The target was the S1-like domain of the probable RNA-binding protein EIF1AD from chicken (Gallus gallus). Its binding site combined a largely hydrophobic strand surface with loops near both ends of the domain and an arginine on a helix.

Target sequence: VLEEHVVPAPQQRIVRVLGSPGNNLHEVETADGSRFLASMPPRFRHHVWIKRGDFLLVDPIEEGAKVKAEMALVLLRPH

Starting nanobody (VHH): EVQLVESGGGVVQPGGSLRLSCAASGFTSNNSRLYWYRQAAGIERELIATINSDGNKDYVDSVKGRFTISRDNSENTMYLQMNSLRAEDTGLYYCARLDLDSGWKLYWGQGTLVTVSS

Modelled complex:
């Protein structure tokens, strides 16, 4: 039981950062090649510098036509 | 089948030290990034340190100079040496593994509790 309780929720995805068009948004891709924008919640904006090649855990959102996800957790590359 | 198991948590006084371990089993690839996160009561889980497969490592500012992440690939074990512990370091410490070869998959351990109190 314990070995399963800490996995991403079924709706969450792992994505790779491709770049940032600005406005606290990041372009991301899934492992299968889908690309979309992810928003950066306020709690990340002054504490983390997300760069191309970093990974994120994201939650899906339905609100925007182009913004499909919101950052839940950063999986930074060491540097 | 795959598992991450943390150990080494406990109660220490401010200024003390602990060494956490994260033992991995069931993984077939070394192409991974490893992480330590911590979670205090009422706060979201926060990243504290990361190490990639080639041994490059990084830390958030609040732990730099006090914590050291390392990995031993022959033992499939990651470590966090925590020195100069402070009350704000209290929390549940989780290891995580991002496997880059299998469609990007994130695995978590169960957590090990660190309490820093007088």
């Amino acid at each position: 039981v314990l070995e399963e309780h800490v996995v991403p929720a079924p709706q969450q995805r792992i994505v790779r950062v491709l770049g940032s068009p600005g406005n606290n948004l990041h372009e991301v891709e899934t492992a299968d090649g889908s690309r979309f924008l992810a928003s950066m919640p306020p709690r990340f904006r002054h504490h983390v510098w997300i760069k191309r090649g970093d990974f994120l855990l994201v939650d899906p959102i339905e609100e925007g036509a182009k913004v499909k996800a919101e950052m839940a957790l950063v999986l930074l590359r060491p540097h | 089948e795959v598992q991450l198991v943390e150990s080494g948590g406990g109660v220490v006084q401010p200024g003390g030290s602990l060494r956490l371990s994260c033992a991995a089993s069931g993984f077939t690839s070394n192409n991974s990034r490893l992480y330590w996160y911590r979670q205090a009561a009422g706060i979201e889980r926060e990243l504290i340190a990361t190490i990639n497969s080639d041994g490059n490592k990084d830390y958030v500012d609040s732990v730099k100079g006090r914590f050291t992440i390392s990995r031993d690939n022959s033992e499939n074990t990651m470590y966090l040496q925590m020195n100069s512990l402070r009350a704000e370091d209290t929390g549940l410490y989780y290891c995580a593994r991002l496997d880059l070869d299998s469609g990007w998959k994130l695995y978590w351990g169960q957590g090990t509790l660190v309490t820093v109190s007088s």

Residues were numbered sequentially along each chain, without an antibody numbering scheme. All structures and outcomes were computational predictions, and none was measured.

In the starting model, the binder's CDR3 covered target Ile14, Phe55 and their neighbours, CDR1 met target Phe55 and Leu75 to Arg77, and CDR2 surrounded target Pro78. The framework contributed too, including a salt bridge from binder Glu44 to target Arg43. Each mutant was compared with the reference, the best design up to that point.

## Mutant 1: I51M

With I51M applied, predicted binding was enhanced, and this mutant became the reference. Both side chains at this CDR2 position only grazed target Pro78, but neighbouring binder Thr50 gained a hydrogen bond to the backbone of target Leu76. The benefit may therefore have been indirect.

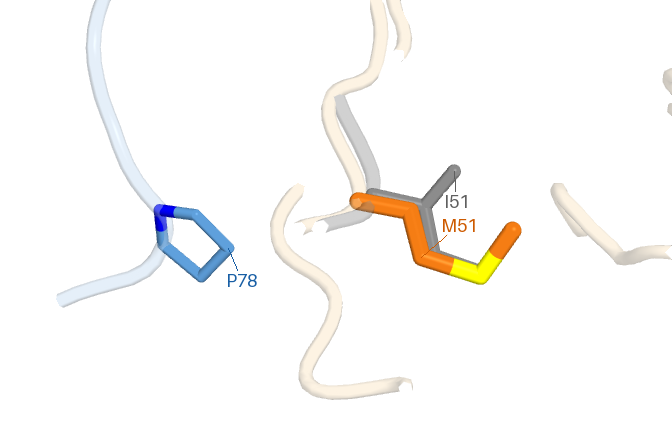
I51M beside target Pro78, with the old side chain in gray, the new one in orange and the target in blue. These views use one predicted model apiece and draw its polar contacts as dashes; a bond that most other predictions lack is treated as absent in the text.

## Mutant 2: D58E

The computed outcome for D58E, set against the reference, was a loss. In CDR2, glutamate kept aspartate's contact with target Pro78 and added a hydrogen bond to target His79. However, binder Thr50 lost its backbone hydrogen bond and binder Asn56 left target Pro78, which may have outweighed the new contacts here and elsewhere.

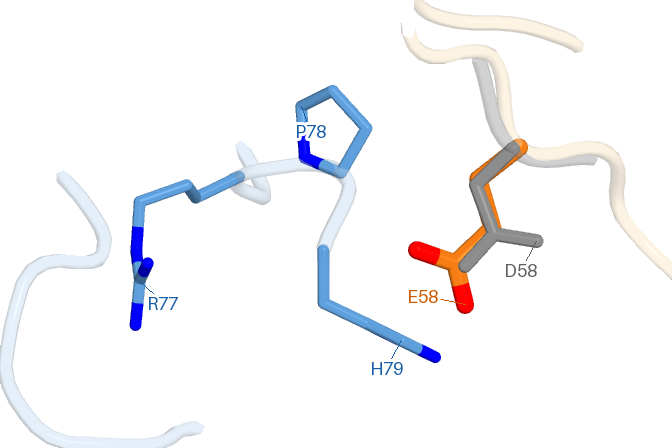
D58E with target Arg77, Pro78 and His79.

## Mutant 3: L106M

When the binder carried L106M, its predicted affinity fell sharply. This CDR3 leucine had rested against target Ile14 and Leu75, and the mutant could not be placed reliably on the target. A branched side chain may fit that hydrophobic patch better than flexible methionine.

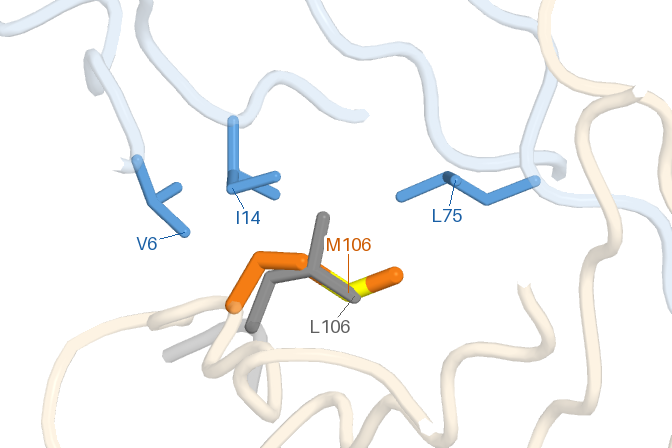
L106M with target Val6, Ile14 and Leu75.

## Mutant 4: W104Y

With W104Y in place, modelled binding was reduced. The CDR3 tryptophan had spanned target Ile14 to Arg16, Glu29 to Ala31, and Phe55. Tyrosine kept much of this and hydrogen-bonded to target Arg16, but no longer reached Val15 or Glu29. The polar bond apparently could not make up for the smaller ring.

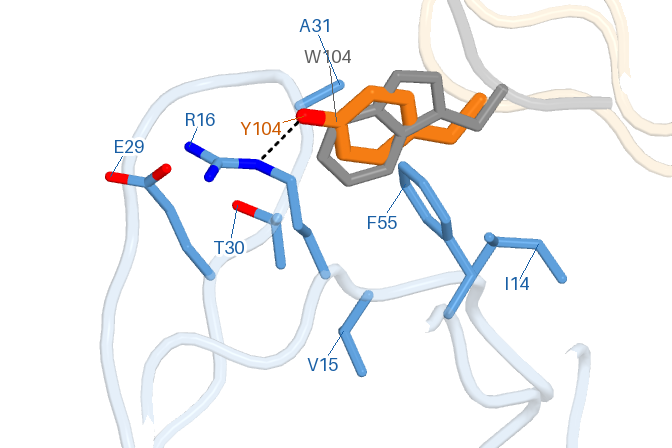
W104Y with target Ile14 to Arg16, Glu29 to Ala31, and Phe55.

## Mutant 5: N56S

For N56S, the predicted result was a large loss against the reference. The CDR2 asparagine had leaned on target Pro78, whereas the shorter serine made no lasting contact. Other binder residues shifted too, with Arg33 losing target Gly53 and Arg77, and Tyr37 losing target Leu73. Despite some new contacts nearby, this suggested that asparagine helped seat the binder.

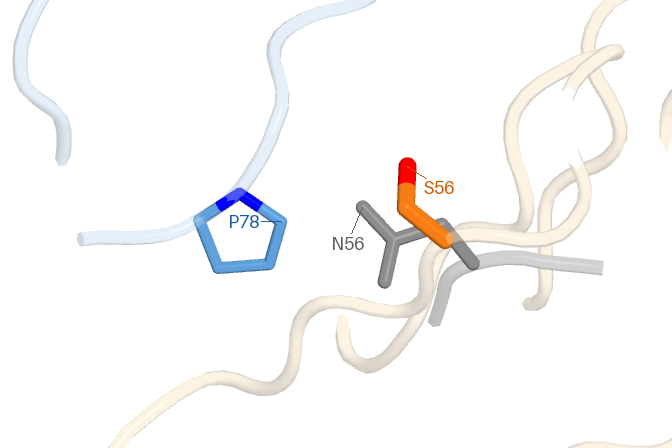
N56S beside target Pro78.

## Mutant 6: W104N

When the binder bore W104N, its expected affinity dropped steeply. No dependable arrangement of the complex emerged. Small, polar asparagine presumably could not replace the broad ring that had covered the target strands around Ile14 and Phe55.

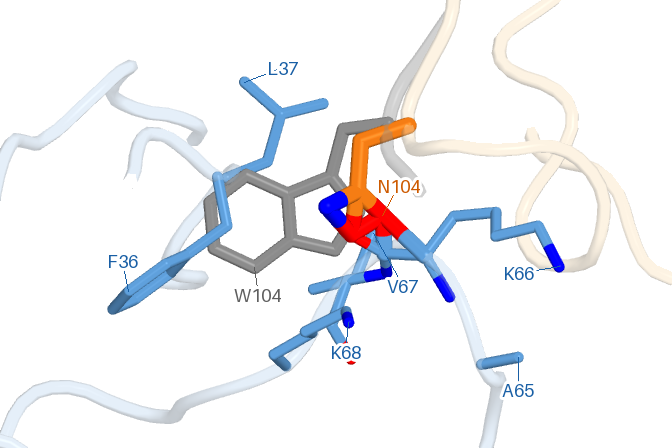
W104N, with the old binder laid onto the new pose, near target Phe36, Leu37 and Ala65 to Lys68.

## Mutant 7: W104G

With W104G applied, predicted binding was greatly reduced. Glycine removed the side chain that had bridged the target strands, and the binder's placement was again uncertain. Lost packing was the likely cause, perhaps compounded by a more flexible CDR3.

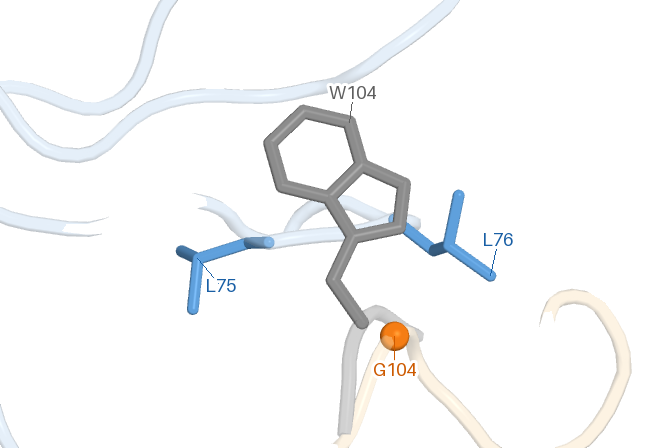
W104G, with the old binder laid onto the new pose, near target Leu75 and Leu76.

## Mutant 8: R33I

The modelled outcome for R33I was a gain, and it joined I51M in the reference. The CDR1 arginine had touched target Phe55 and Arg77 and hydrogen-bonded to the backbone of target Gly53, but its positive charge lay close to that of Arg77. Isoleucine gave up the hydrogen bond and kept the packing. Relief of charge repulsion was a plausible explanation.

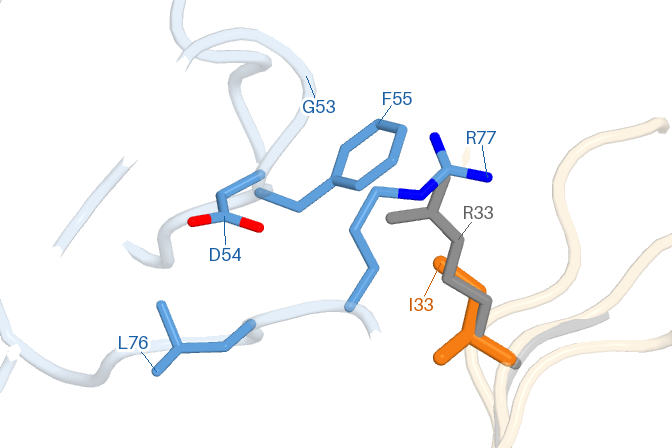
R33I with target Gly53 to Phe55, Leu76 and Arg77.

## Mutant 9: N52F

Once the binder carried N52F, its computed affinity fell far below that of the reference. The CDR2 asparagine had sat against target Pro78, and the mutant gave no trustworthy bound structure. A phenyl ring may have been too bulky for this spot.

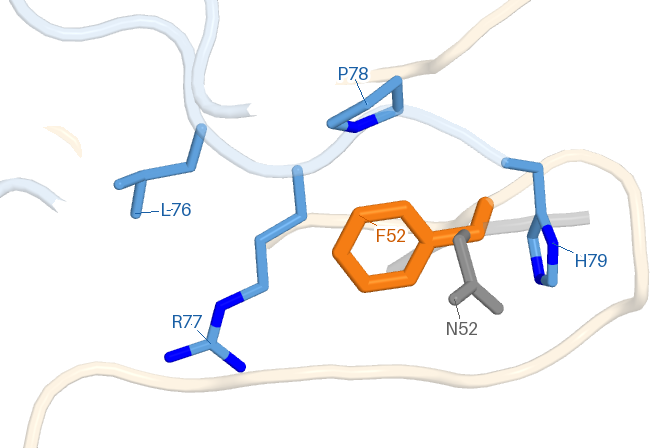
N52F with target Leu76 to His79.

## Mutant 10: N52D

With N52D introduced, predicted binding was slightly enhanced, and the mutation was carried forward. Aspartate, close to asparagine in size, kept the contact with target Pro78, while binder Leu106 gained one with target Pro8. A negative charge might suit the neighbourhood of target Arg77, although no salt bridge appeared.

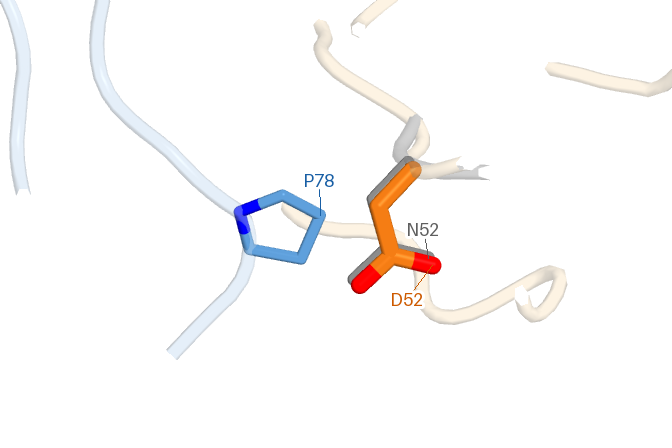
N52D beside target Pro78.

## Mutant 11: Y35F

The predicted outcome for Y35F was a wash, so tyrosine stayed. Removing the hydroxyl from this CDR1 residue cost a hydrogen bond to the backbone of target Leu75, but the ring still lay against that leucine. Either the ring mattered more, or contact changes elsewhere offset the loss.

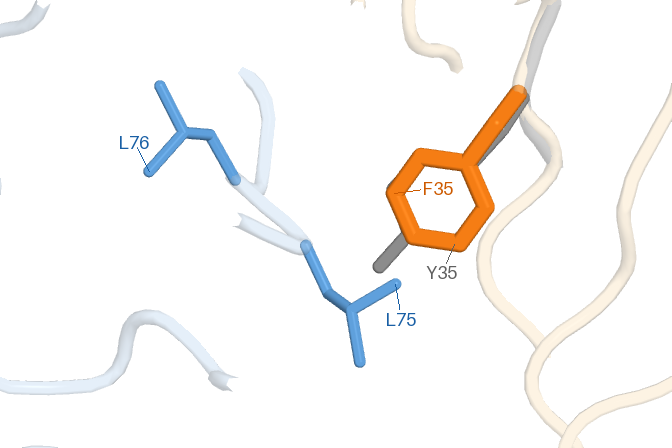
Y35F with target Leu75 and Leu76.

## Mutant 12: W104N

When the updated reference carried W104N, its modelled affinity again fell sharply. Of the tryptophan's broad footprint, asparagine retained only target Ile14, and binder Leu98 lost its own contact with that residue. New contacts between the N-terminal ends of the two chains apparently did not compensate.

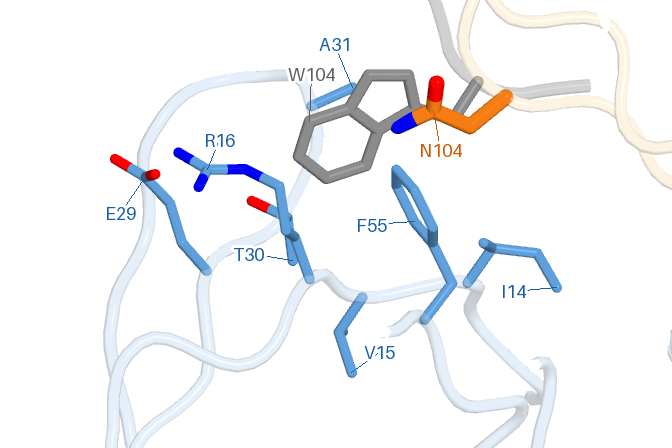
W104N with target Ile14 to Arg16, Glu29 to Ala31, and Phe55.

## Mutant 13: I33Y

With I33Y applied, computed binding was reduced. Tyrosine met target Phe55 and Arg77 just as isoleucine had, so the local contacts did not explain the result. Its bulk may have shifted the binder, since contacts from binder Leu47, Asp58 and Leu98 were lost while others formed.

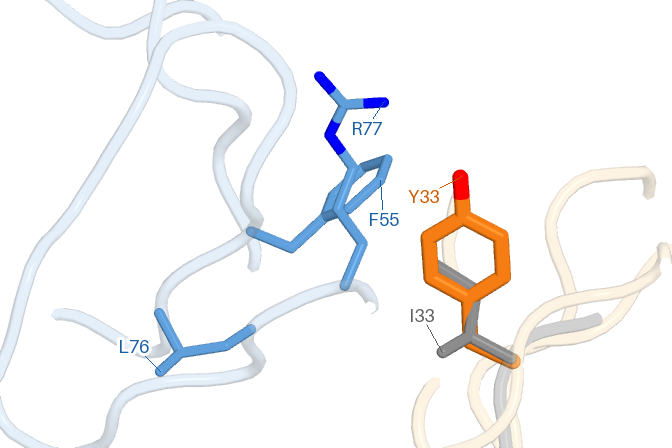
I33Y with target Phe55, Leu76 and Arg77.

## Mutant 14: K57T

For K57T, the prediction came out about level with the reference, which was kept. Lysine and threonine alike only brushed target Pro78, consistent with a CDR2 position at the margin of the interface.

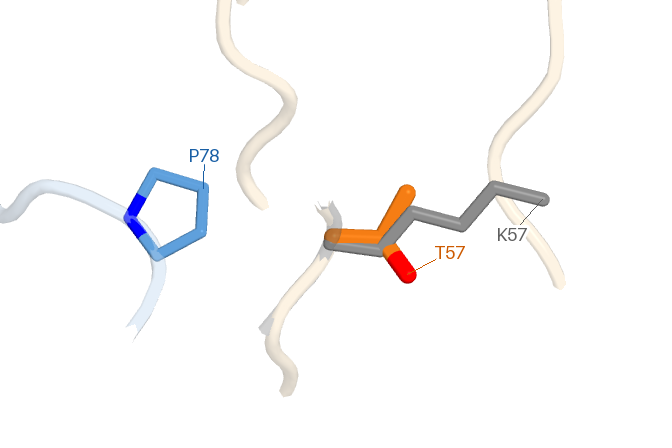
K57T beside target Pro78.

## Mutant 15: D58E

When the current reference carried D58E, its expected affinity held steady, and aspartate was retained. Both acids touched target Pro78 and hydrogen-bonded to the backbone of target His79. Unlike in mutant 2, binder Thr50 and Asn56 kept their contacts, which suggested that this mutation's effect depended on the surrounding sequence.

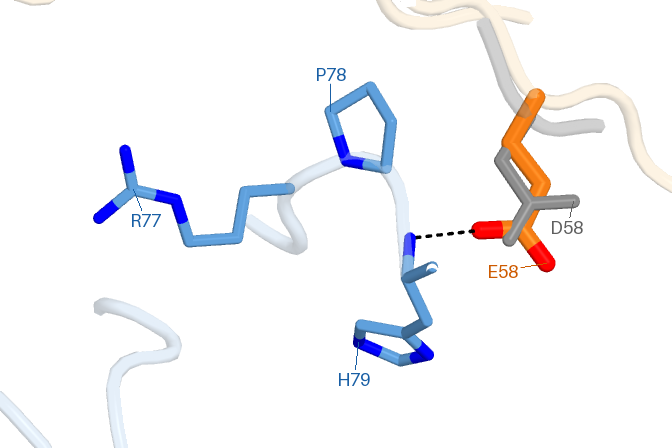
D58E alongside target Arg77, Pro78 and His79.

## Mutant 16: D58M

With D58M in place, predicted binding was maintained, and the reference was unchanged. Methionine kept the contact with target Pro78 and traded the backbone hydrogen bond for packing against target Leu76 and His79. A negative charge therefore seemed dispensable here.

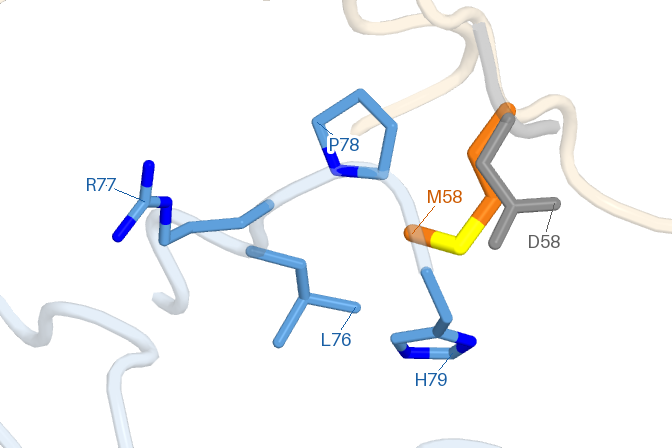
D58M with target Leu76 to His79.

## The resulting design

The best design was mutant 10, which combined I51M, R33I and N52D. Its predicted binding was far better than that of the starting nanobody, and its interface was modelled with moderate confidence.

Final sequence: EVQLVESGGGVVQPGGSLRLSCAASGFTSNNSILYWYRQAAGIERELIATMDSDGNKDYVDSVKGRFTISRDNSENTMYLQMNSLRAEDTGLYYCARLDLDSGWKLYWGQGTLVTVSS

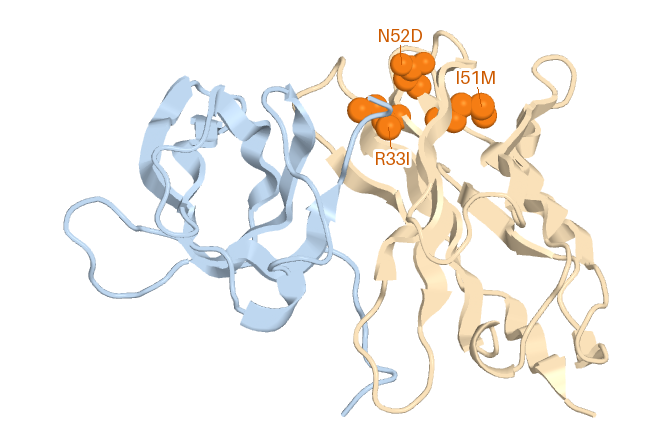
The whole final complex, with the target in pale blue, the binder in pale orange and the side chains changed by R33I, I51M and N52D as orange spheres.

## What the target wants

The predictions favored a hydrophobic CDR3 over the target strands, with binder Trp104 spread across the patch around target Ile14 and Phe55, and binder Leu106 against target Leu75. Every replacement tried at these positions did worse, even conservative ones.

Around target Pro78, they favored compact polar side chains, namely aspartate (narrowly over asparagine) at binder position 52 and asparagine at 56, with methionine at 51 just off the contact surface. Beside target Phe55 and Arg77, uncharged, medium-sized isoleucine did best at binder position 33. Framework residues Tyr37, Glu44, Leu47 and Trp108 also lined the modelled interface but were never varied.

Binder positions 35 and 57 tolerated the mutations tried, as did 58 in the final background. The predictions argued against shrinking binder Trp104 or Asn56, putting methionine at 106, placing an aromatic ring at 33 or 52, and setting a positive charge at 33 next to target Arg77.